The site centers on a cysteine, set in a loop of the target between an alanine and an arginine, with a leucine close behind. A binder here meets greasy side chains, exposed backbone and scattered charges all at once. The target is a bacterial alkylmercury lyase, an enzyme family that breaks carbon–mercury bonds. Structures and outcomes alike are computed, read from a model's view of the interface, and none has been measured.

Target sequence: MTNPAQPTIPTSPATPAIEVLHVPDCPNLAPMLDRLREATDIPATTREVQTEADARALGMAGSPTLLINGVDPFALGTSGECSIACRLYRDENNQIVPAPSADQFRAALTRTTDPDESERL

Starting binder, a 69-residue minibinder: SLEVRIERKSENDYLVLIRFKGMRIQFYVDKNLSPTDKEDLLKALKPYMPESDILMVYEYIRDFFKRLN

Predicted starting complex, target first:
């Protein structure tokens, strides 16, 4: 066990920060916000991103991108290319959709706050 | 104008890149699964382009993956 210096993780029940990055006039922003509202009572903020440089700085891998505590839970392992392109998603049936399903959002929120991540060290 | 490109990103994952009148759209396709149902693609791209252009995108993707097999 090579990491004994890790302190106990703070257990304060912090509300995750939910932010949606999008380009101007993104037609898939509303579907994403609708599914977020189905999945959680936590309000999401939105941020408009207009340039490739800002997309890279903020982590927008196409519009819209969800960030939970600054992390995109739907990033595919190889999709490191942030951009202002319009982004489509795959649902649990592998169909092309304008936004992940509410169940996919619930799973992402659970994963972000999941204490099992600490157990698996 | 309409451009469609497909880039391999890993063994099974391909990125579909679409440019339509300056707009860019992207999504991934797994080569071992049907790349997309025509109806699902029509629904997903309707906000961005006319149906006739969406059908051209569908045919390009279908034909690309047909050649891989």
């Amino acid at each position: 066990m090579t990491n004994p210096a890790q302190p106990t993780i703070p257990t304060s029940p912090a509300t995750p920060a939910i932010e949606v990055l999008h380009v101007p006039d993104c037609p898939n922003l509303a579907p994403m916000l609708d599914r977020l509202r189905e999945a959680t009572d936590i309000p999401a903020t939105t941020r408009e991103v207009q340039t490739e440089a800002d997309a890279r700085a903020l982590g927008m891998a196409g519009s819209p991108t969800l960030l939970i505590n600054g992390v995109d839970p739907f990033a595919l392992g190889t999709s490191g290319e942030c951009s202002i392109a319009c982004r489509l998603y795959r649902d649990e049936n592998n169909q092309i959709v304008p936004a992940p399903s509410a169940d996919q959002f619930r799973a992402a929120l659970t994963r972000t706050t999941d204490p099992d991540e600490s157990e698996r060290l | 104008s309409l451009e469609v490109r497909i880039e391999r990103k890993s063994e099974n994952d391909y990125l579909v890149l679409i440019r339509f009148k300056g707009m860019r759209i992207q999504f991934y396709v797994d080569k071992n699964l049907s790349p997309t149902d025509k109806e699902d693609l029509l629904k997903a791209l309707k906000p961005y382009m006319p149906e006739s252009d969406i059908l051209m995108v569908y045919e390009y993707i279908r034909d690309f993956f047909k050649r891989l097999n």

The cysteine is Cys86. In the starting design, binder strand 3 runs beside it: Arg24 and Gln26 pair backbone to backbone with the target's Cys86, and Gln26 also pairs with Leu88. Binder Ile25 rests on Cys86 and Leu88, while Phe27 covers Leu88 and Ile96. Two target acids take part, Glu52 paired with binder Arg24 and Glu81 paired with binder Lys9. Binder helix 1 completes the interface, with Asp40 against the target's Gln95, Ala44 against Ile96, and Pro47 and Tyr48 against Pro27. This design is the first incumbent.

The first mutant is F27Y, in the middle of binder strand 3. Predicted binding is unchanged, and the incumbent stays. Phe27 lies on the target's Leu88 and Ile96, and Tyr27 covers the same pair. The likely reason is that the aromatic ring is kept, with the added hydroxyl costing little.

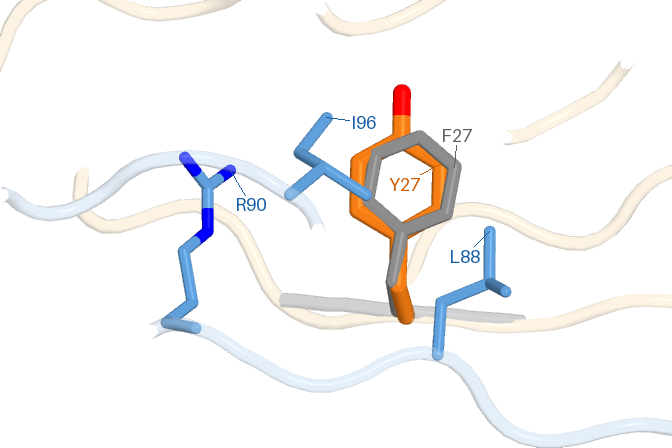
Close-up of F27Y beside the target's Leu88, Arg90 and Ile96, with the old side chain in gray, the new one in orange and the target's residues in blue. Throughout, dashed lines are the polar contacts of just the one model drawn; the text goes by what most predictions agree on, which may be fewer bonds.

F27M puts a flexible, non-aromatic side chain at the same place. The mutant is predicted to bind worse, so the incumbent stays. Where Phe27 covers the target's Leu88 and Ile96, the model finds no placement for Met27 that it trusts. Since Tyr is tolerated here, the loss of the ring is a reasonable suspect.

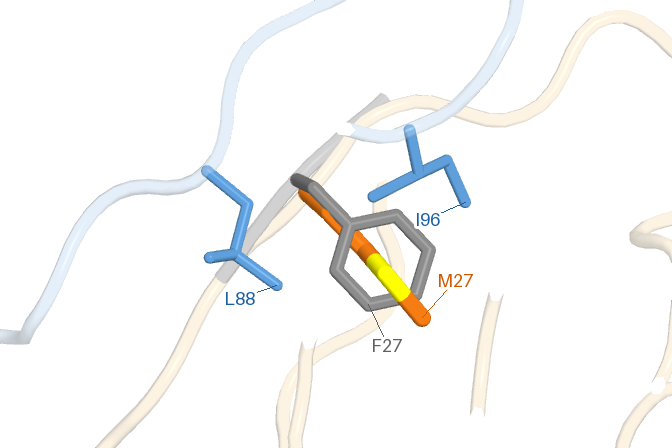
Close-up of F27M beside the target's Leu88 and Ile96.

D40Q moves to binder helix 1 and trades a charged side chain for a longer, neutral one. It is expected to leave affinity where it was, and Asp40 remains in the incumbent. Both the old and the new side chain lie against the target's Gln95. A negative charge seems not to be essential for that contact, which suits a neutral polar partner.

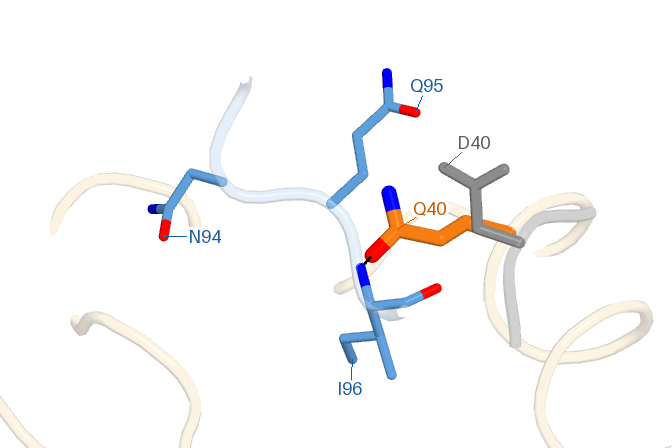
Close-up of D40Q beside the target's Asn94, Gln95 and Ile96.

A44K, one turn further along helix 1, replaces a small side chain with a long, positively charged one. This swap is computed to be unfavorable and is dropped. Ala44 sits on the target's Ile96, but Lys44 has no reliable position in the model. A charge facing a greasy isoleucine probably pays a price that a small methyl group avoids.

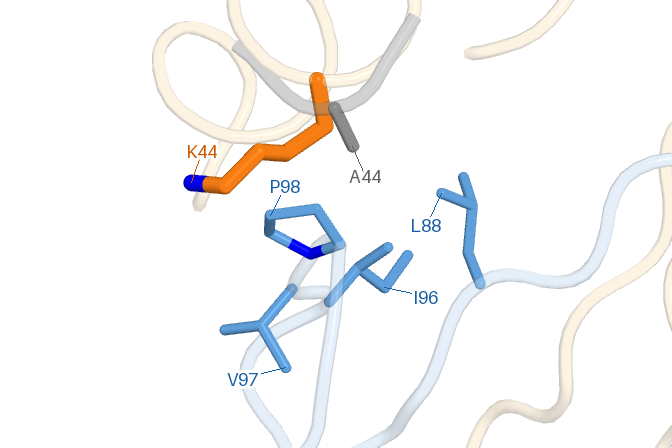
Close-up of A44K beside the target's Leu88, Ile96, Val97 and Pro98.

P35A/T36V changes the place where the loop runs into helix 1. Predicted binding is unchanged for the pair, and neither swap is kept. Pro35 only grazes the target's Arg90, and Ala35 has no lasting contact at all. Thr36 is at the fringe of Ile96, whereas Val36 settles against it. The extra greasy contact brings no visible gain, though the two effects cannot be separated.

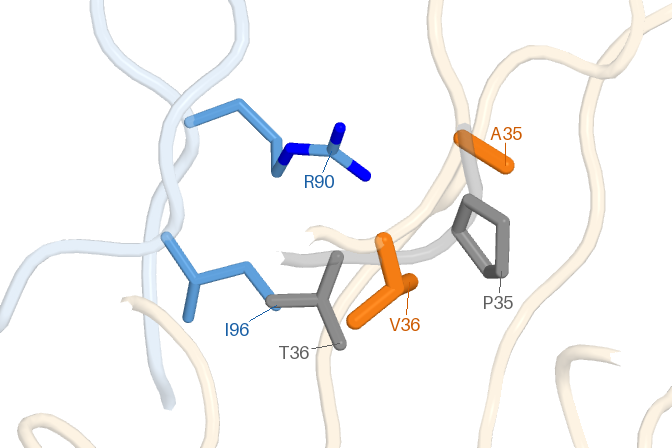
Close-up of P35A and T36V beside the target's Arg90 and Ile96.

D40N/A44I returns to helix 1 with a neutral side chain at one position and a larger greasy one at the other. The double mutant is expected to bind about as well as the incumbent, which stays. Asn40 has a lighter touch on the target's Gln95 than Asp40 has. Ile44 reaches beyond Ile96 to Leu88, Val97 and Pro98, and binder Asp37 and Leu41 also come to rest on Ile96, while binder Leu33 lets go of Asn94. More greasy contact does not by itself improve the prediction, and the pairing hides what each swap does.

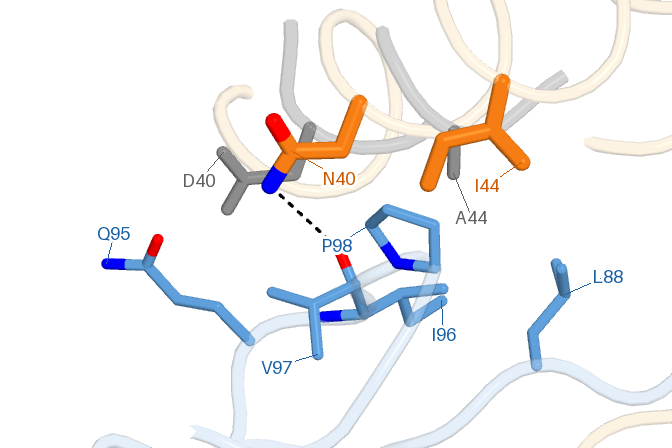
Close-up of D40N and A44I beside the target's Leu88, Gln95, Ile96, Val97 and Pro98.

I25F/P35Y places an aromatic ring on strand 3 and another in the loop before helix 1. Together they are expected to reduce affinity, and the incumbent is retained. Ile25 rests on the target's Cys86 and Leu88, and Pro35 skims Arg90; neither replacement has a position the model trusts. Two added rings may be too bulky for the space, but the result does not show which one does the harm.

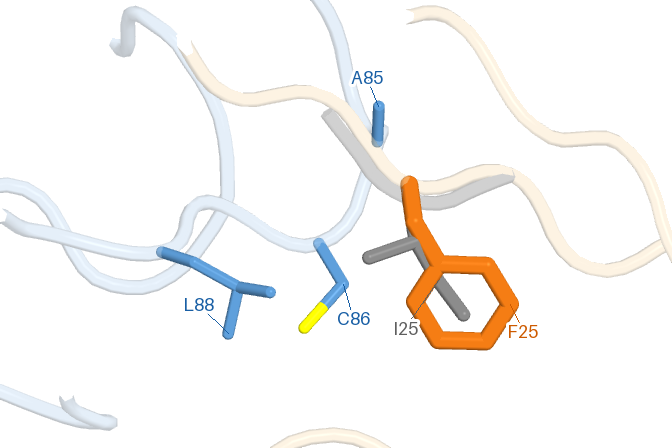
Close-up of I25F beside the target's Ala85, Cys86 and Leu88.

M23R/Y48F joins a new positive charge on strand 3 with the loss of a hydroxyl on helix 1. The double mutant is expected to be a stronger binder, and both swaps are carried forward in a new incumbent. Met23 merely brushes the target's Cys86, while Arg23 lies against it. Tyr48 covers Pro27 and Cys86 and hydrogen-bonds to Asn28; Phe48 keeps the covering and gives up the hydrogen bond. That bond is evidently not needed for a better prediction, but the credit cannot be divided between the two swaps.

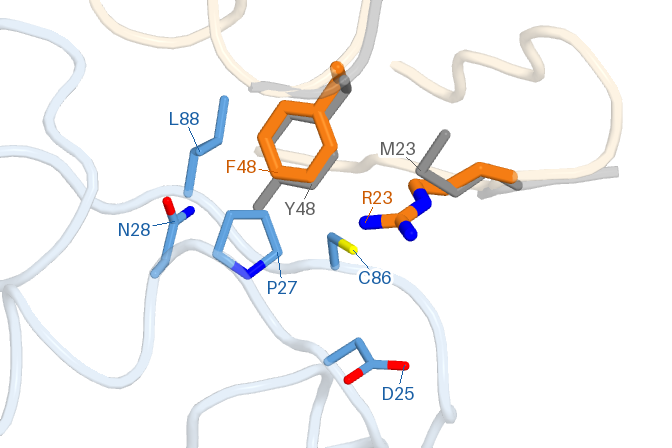
Close-up of M23R and Y48F beside the target's Asp25, Pro27, Asn28, Cys86 and Leu88.

L17R, on binder strand 2, exchanges a greasy side chain for a positively charged one. Predicted binding is improved again, and Arg17 joins the incumbent. Leu17 has no steady contact with the target; Arg17 just reaches Glu81. Opposite charges attract, which may be enough to help even at the edge of the interface. Elsewhere in the binder, Arg24 gains a hydrogen bond to the target's Ser83 and Leu41 moves onto Ile96.

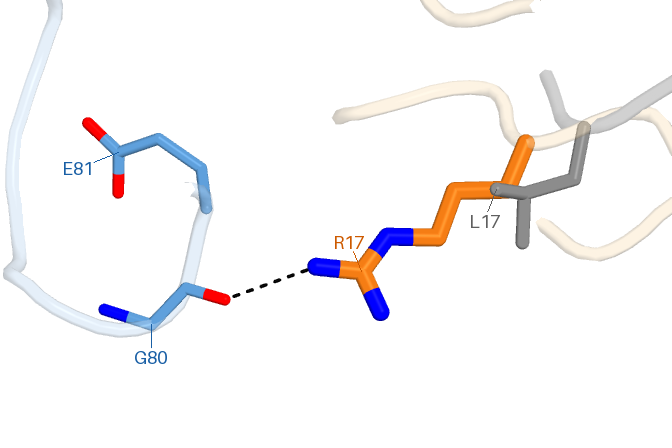
Close-up of L17R beside the target's Gly80 and Glu81.

F27M now appears in the improved background. The mutant is again predicted to bind worse, and Phe27 stays. This time Met27 is clearly placed and touches the same target residues as Phe27, Leu88 and Ile96, although binder Arg24 loses its hydrogen bond to Ser83. Keeping the contact partners is not enough, which again points to the aromatic ring as the feature that matters.

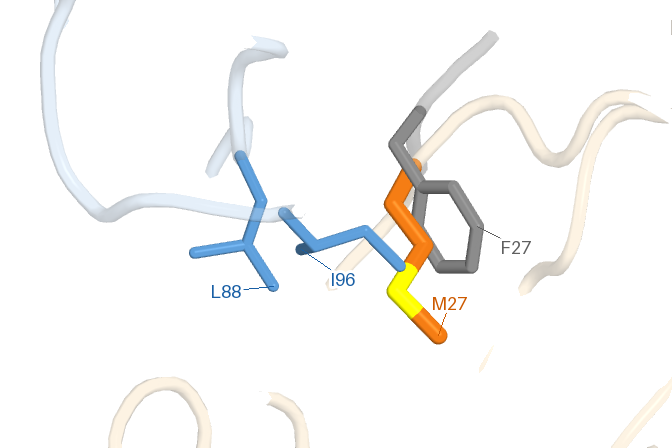
Close-up of F27M, in the background carrying Arg17, Arg23 and Phe48, beside the target's Leu88 and Ile96.

L45R puts a positive charge on helix 1 next to position 44. It is computed to be highly unfavorable, a large drop, and Leu45 remains. Leu45 makes only slight contact with the target's Leu88, yet Arg45 has no dependable position. As with lysine at 44, a charge here probably sits badly against greasy surroundings, so a light contact is no sign that a position is free to change.

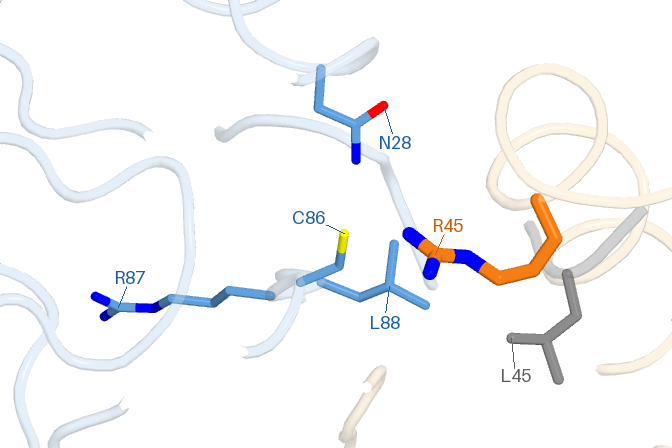
Close-up of L45R beside the target's Asn28, Cys86, Arg87 and Leu88.

K9E reverses the charge of a binder loop residue. The swap is expected to reduce affinity, and the incumbent keeps Lys9. That lysine lies at the margin of the target's Leu76 and Glu81; Glu9 shifts to Thr78 instead. Two acids near each other repel, which would fit the loss. Contacts from binder Arg24 to Ser83 and from binder Leu41 to Ile96 also disappear.

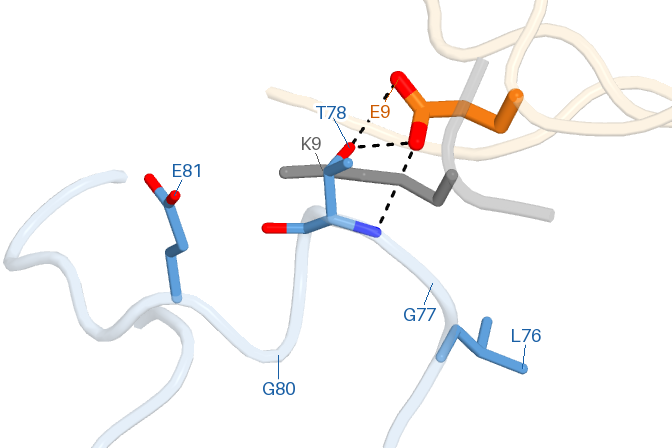
Close-up of K9E beside the target's Leu76, Gly77, Thr78, Gly80 and Glu81.

F48W enlarges the aromatic side chain on helix 1. The mutant is predicted to bind far worse, so Phe48 stays. Trp48 still lies on the target's Pro27 and Cys86, just as Phe48 does, but binder Arg24 loses Ser83 and Leu41 loses Ile96. The bigger ring system may crowd the site and shift the binder, though the contacts alone do not account for so large a drop.

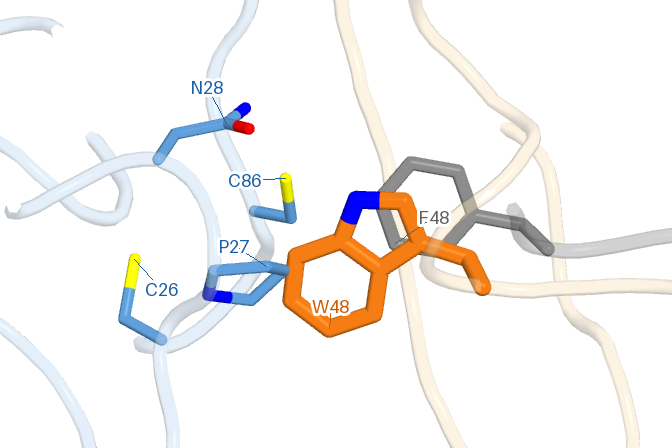
Close-up of F48W beside the target's Cys26, Pro27, Asn28 and Cys86.

R24I/V29D removes a positive charge from strand 3 and adds a negative one further along. Predicted binding is unchanged, and neither swap is adopted. Arg24 pairs with the target's Glu52 and hydrogen-bonds to Ser83; Ile24 loses both but still covers Ala85 and keeps the backbone pairing with Cys86. Asp29 gains a salt bridge with Arg90, where Val29 has only a glancing contact. The new charge pair might offset the lost one, but this mutant alone cannot show that.

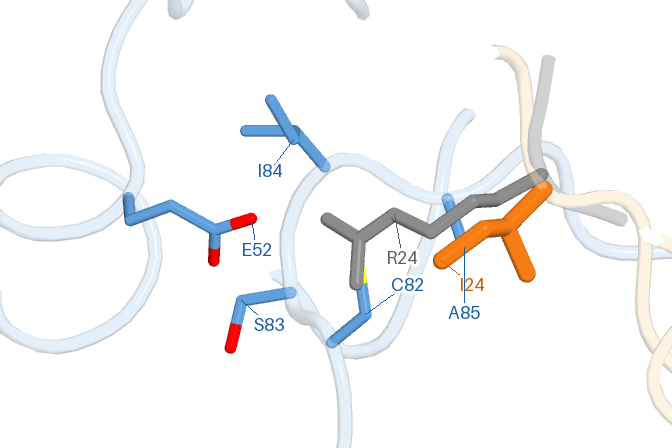
Close-up of R24I beside the target's Glu52, Cys82, Ser83, Ile84 and Ala85.

Y28V trims an aromatic side chain on strand 3 down to a small, branched one. It is expected to bind no better and no worse than the incumbent, which stays. Tyr28 and Val28 both rest on the target's Leu76, and a greasy side chain of either size seems to serve there. Binder Asp40 picks up Ile96, while Arg24 loses Ser83 and binder Glu7 comes close to Glu81, a like-charge approach.

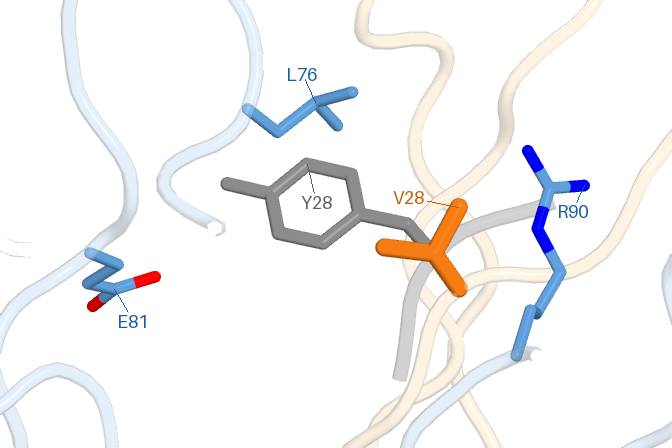
Close-up of Y28V beside the target's Leu76, Glu81 and Arg90.

R24V tests the loss of Arg24 without a partner swap. Predicted binding holds level, and the incumbent keeps its arginine. Val24 gives up the salt bridge with the target's Glu52 and the hydrogen bond to Ser83, but it retains Ala85 and the backbone pairing with Cys86. The arginine's charge therefore looks dispensable in the model, perhaps because backbone pairing does not depend on the side chain.

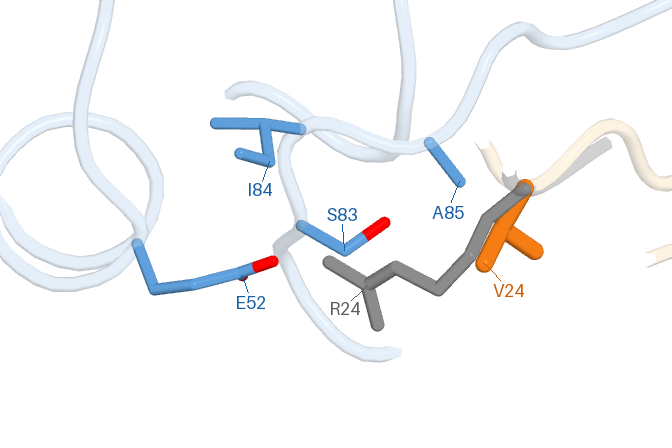
Close-up of R24V beside the target's Glu52, Ser83, Ile84 and Ala85.

L33V shortens a greasy side chain in the loop ahead of helix 1. The mutant is predicted to be a weaker binder, and Leu33 stays. Leucine and valine both touch the target's Asn94, so the direct contact does not explain the result. The smaller side chain may support its surroundings less well: binder Arg24 loses Ser83, Asp40 loses Gln95 and Leu41 loses Ile96.

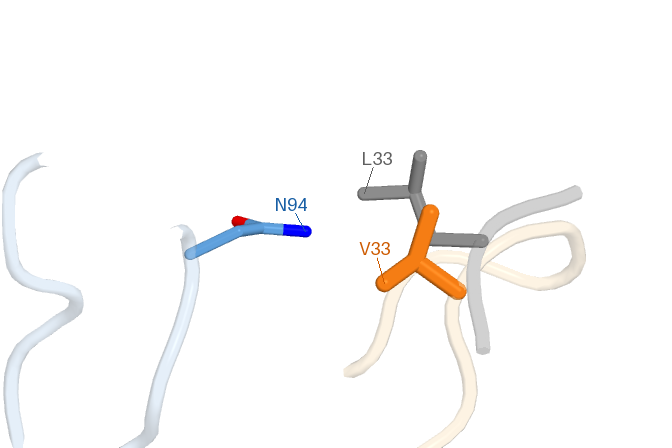
Close-up of L33V beside the target's Asn94, with the old binder laid onto the new pose.

R23L/Y28F makes two changes on strand 3, removing a positive charge and a hydroxyl. The pair is computed to be unfavorable, and the incumbent survives intact. Leu23 grazes the target's Cys86 much as Arg23 does. Phe28 still covers Leu76, and its backbone now hydrogen-bonds to Arg90. Because Y28V also lacks the hydroxyl and holds level, the loss of Arg23's charge is a plausible cause, but no mutant isolates it.

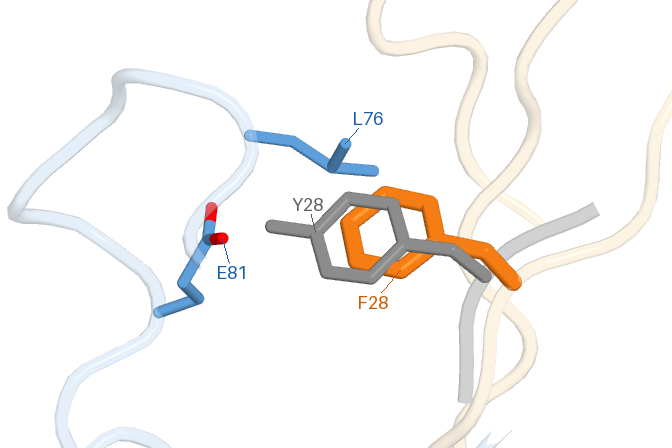
Close-up of Y28F beside the target's Leu76 and Glu81.

D30N, near the end of strand 3, replaces a negative charge with a neutral side chain of similar size. It is predicted to bind far better, and Asn30 is carried forward in a new incumbent. Asp30 has no steady contact with the target, and Asn30 barely reaches Arg90, so its own contacts do not explain the gain. The change shows up elsewhere: binder Asp37 forms a salt bridge with Arg90, and the side chain of Asp40 hydrogen-bonds to the backbone of Ile96 and lies against that residue, while Phe27 lets go of it. With Asp30's charge gone, Arg90 may be freer to pair with Asp37, but that is only a guess.

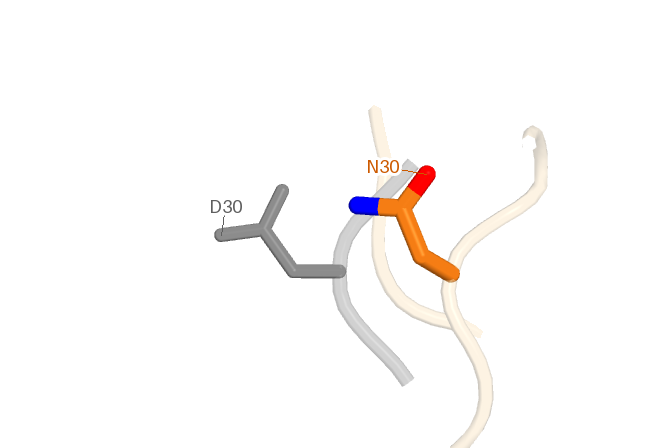
Close-up of D30N, where no target residue is close enough to be drawn.

This last incumbent is the best design overall, and it is predicted to bind far better than the starting one. It carries L17R, M23R, D30N and Y48F.

Final binder sequence: SLEVRIERKSENDYLVRIRFKGRRIQFYVNKNLSPTDKEDLLKALKPFMPESDILMVYEYIRDFFKRLN

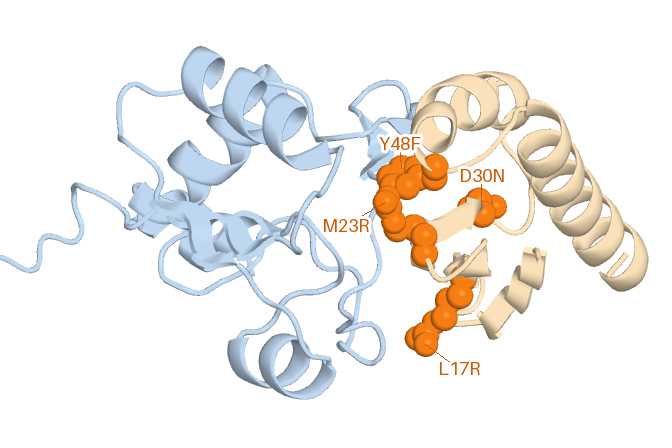
The whole final complex, with the target in pale blue, the binder in pale orange, and the side chains that differ from the start shown as orange spheres.

The predictions favor a binder that lines a strand up with the target's Cys86 and Leu88 and closes a helix over Pro27, Leu88 and Ile96. On the strand, position 27 wants an aromatic ring: Tyr matches Phe, while Met falls short in two backgrounds. Position 24 is more forgiving, since Val keeps the backbone pairing and holds level without the salt bridge to Glu52. Position 28 accepts Val against Leu76. Ile25 is best left alone, although its only replacement was tested alongside another change.

On the helix, position 48 favors a single ring, Phe or Tyr, and disfavors the larger Trp. Position 44 suits a small or greasy side chain and position 45 a leucine; a positive charge is unfavorable at either. Position 40 tolerates neutral polar side chains, but those were tried before Asn30 arrived and Asp40 gained its contacts with Ile96. In the loop before the helix, Leu33 is preferred to Val.

Around Glu81, positive charge is favored: Arg17 helps, and turning Lys9 into an acid hurts. Arg23 fits the same trend, though it was never tested alone. Asn30 brings a large predicted gain with little contact of its own, so residues at the rim deserve attention too. What to avoid is charge against the greasy helix face, extra bulk at position 48, and the assumption that more contacts must mean a better predicted binder.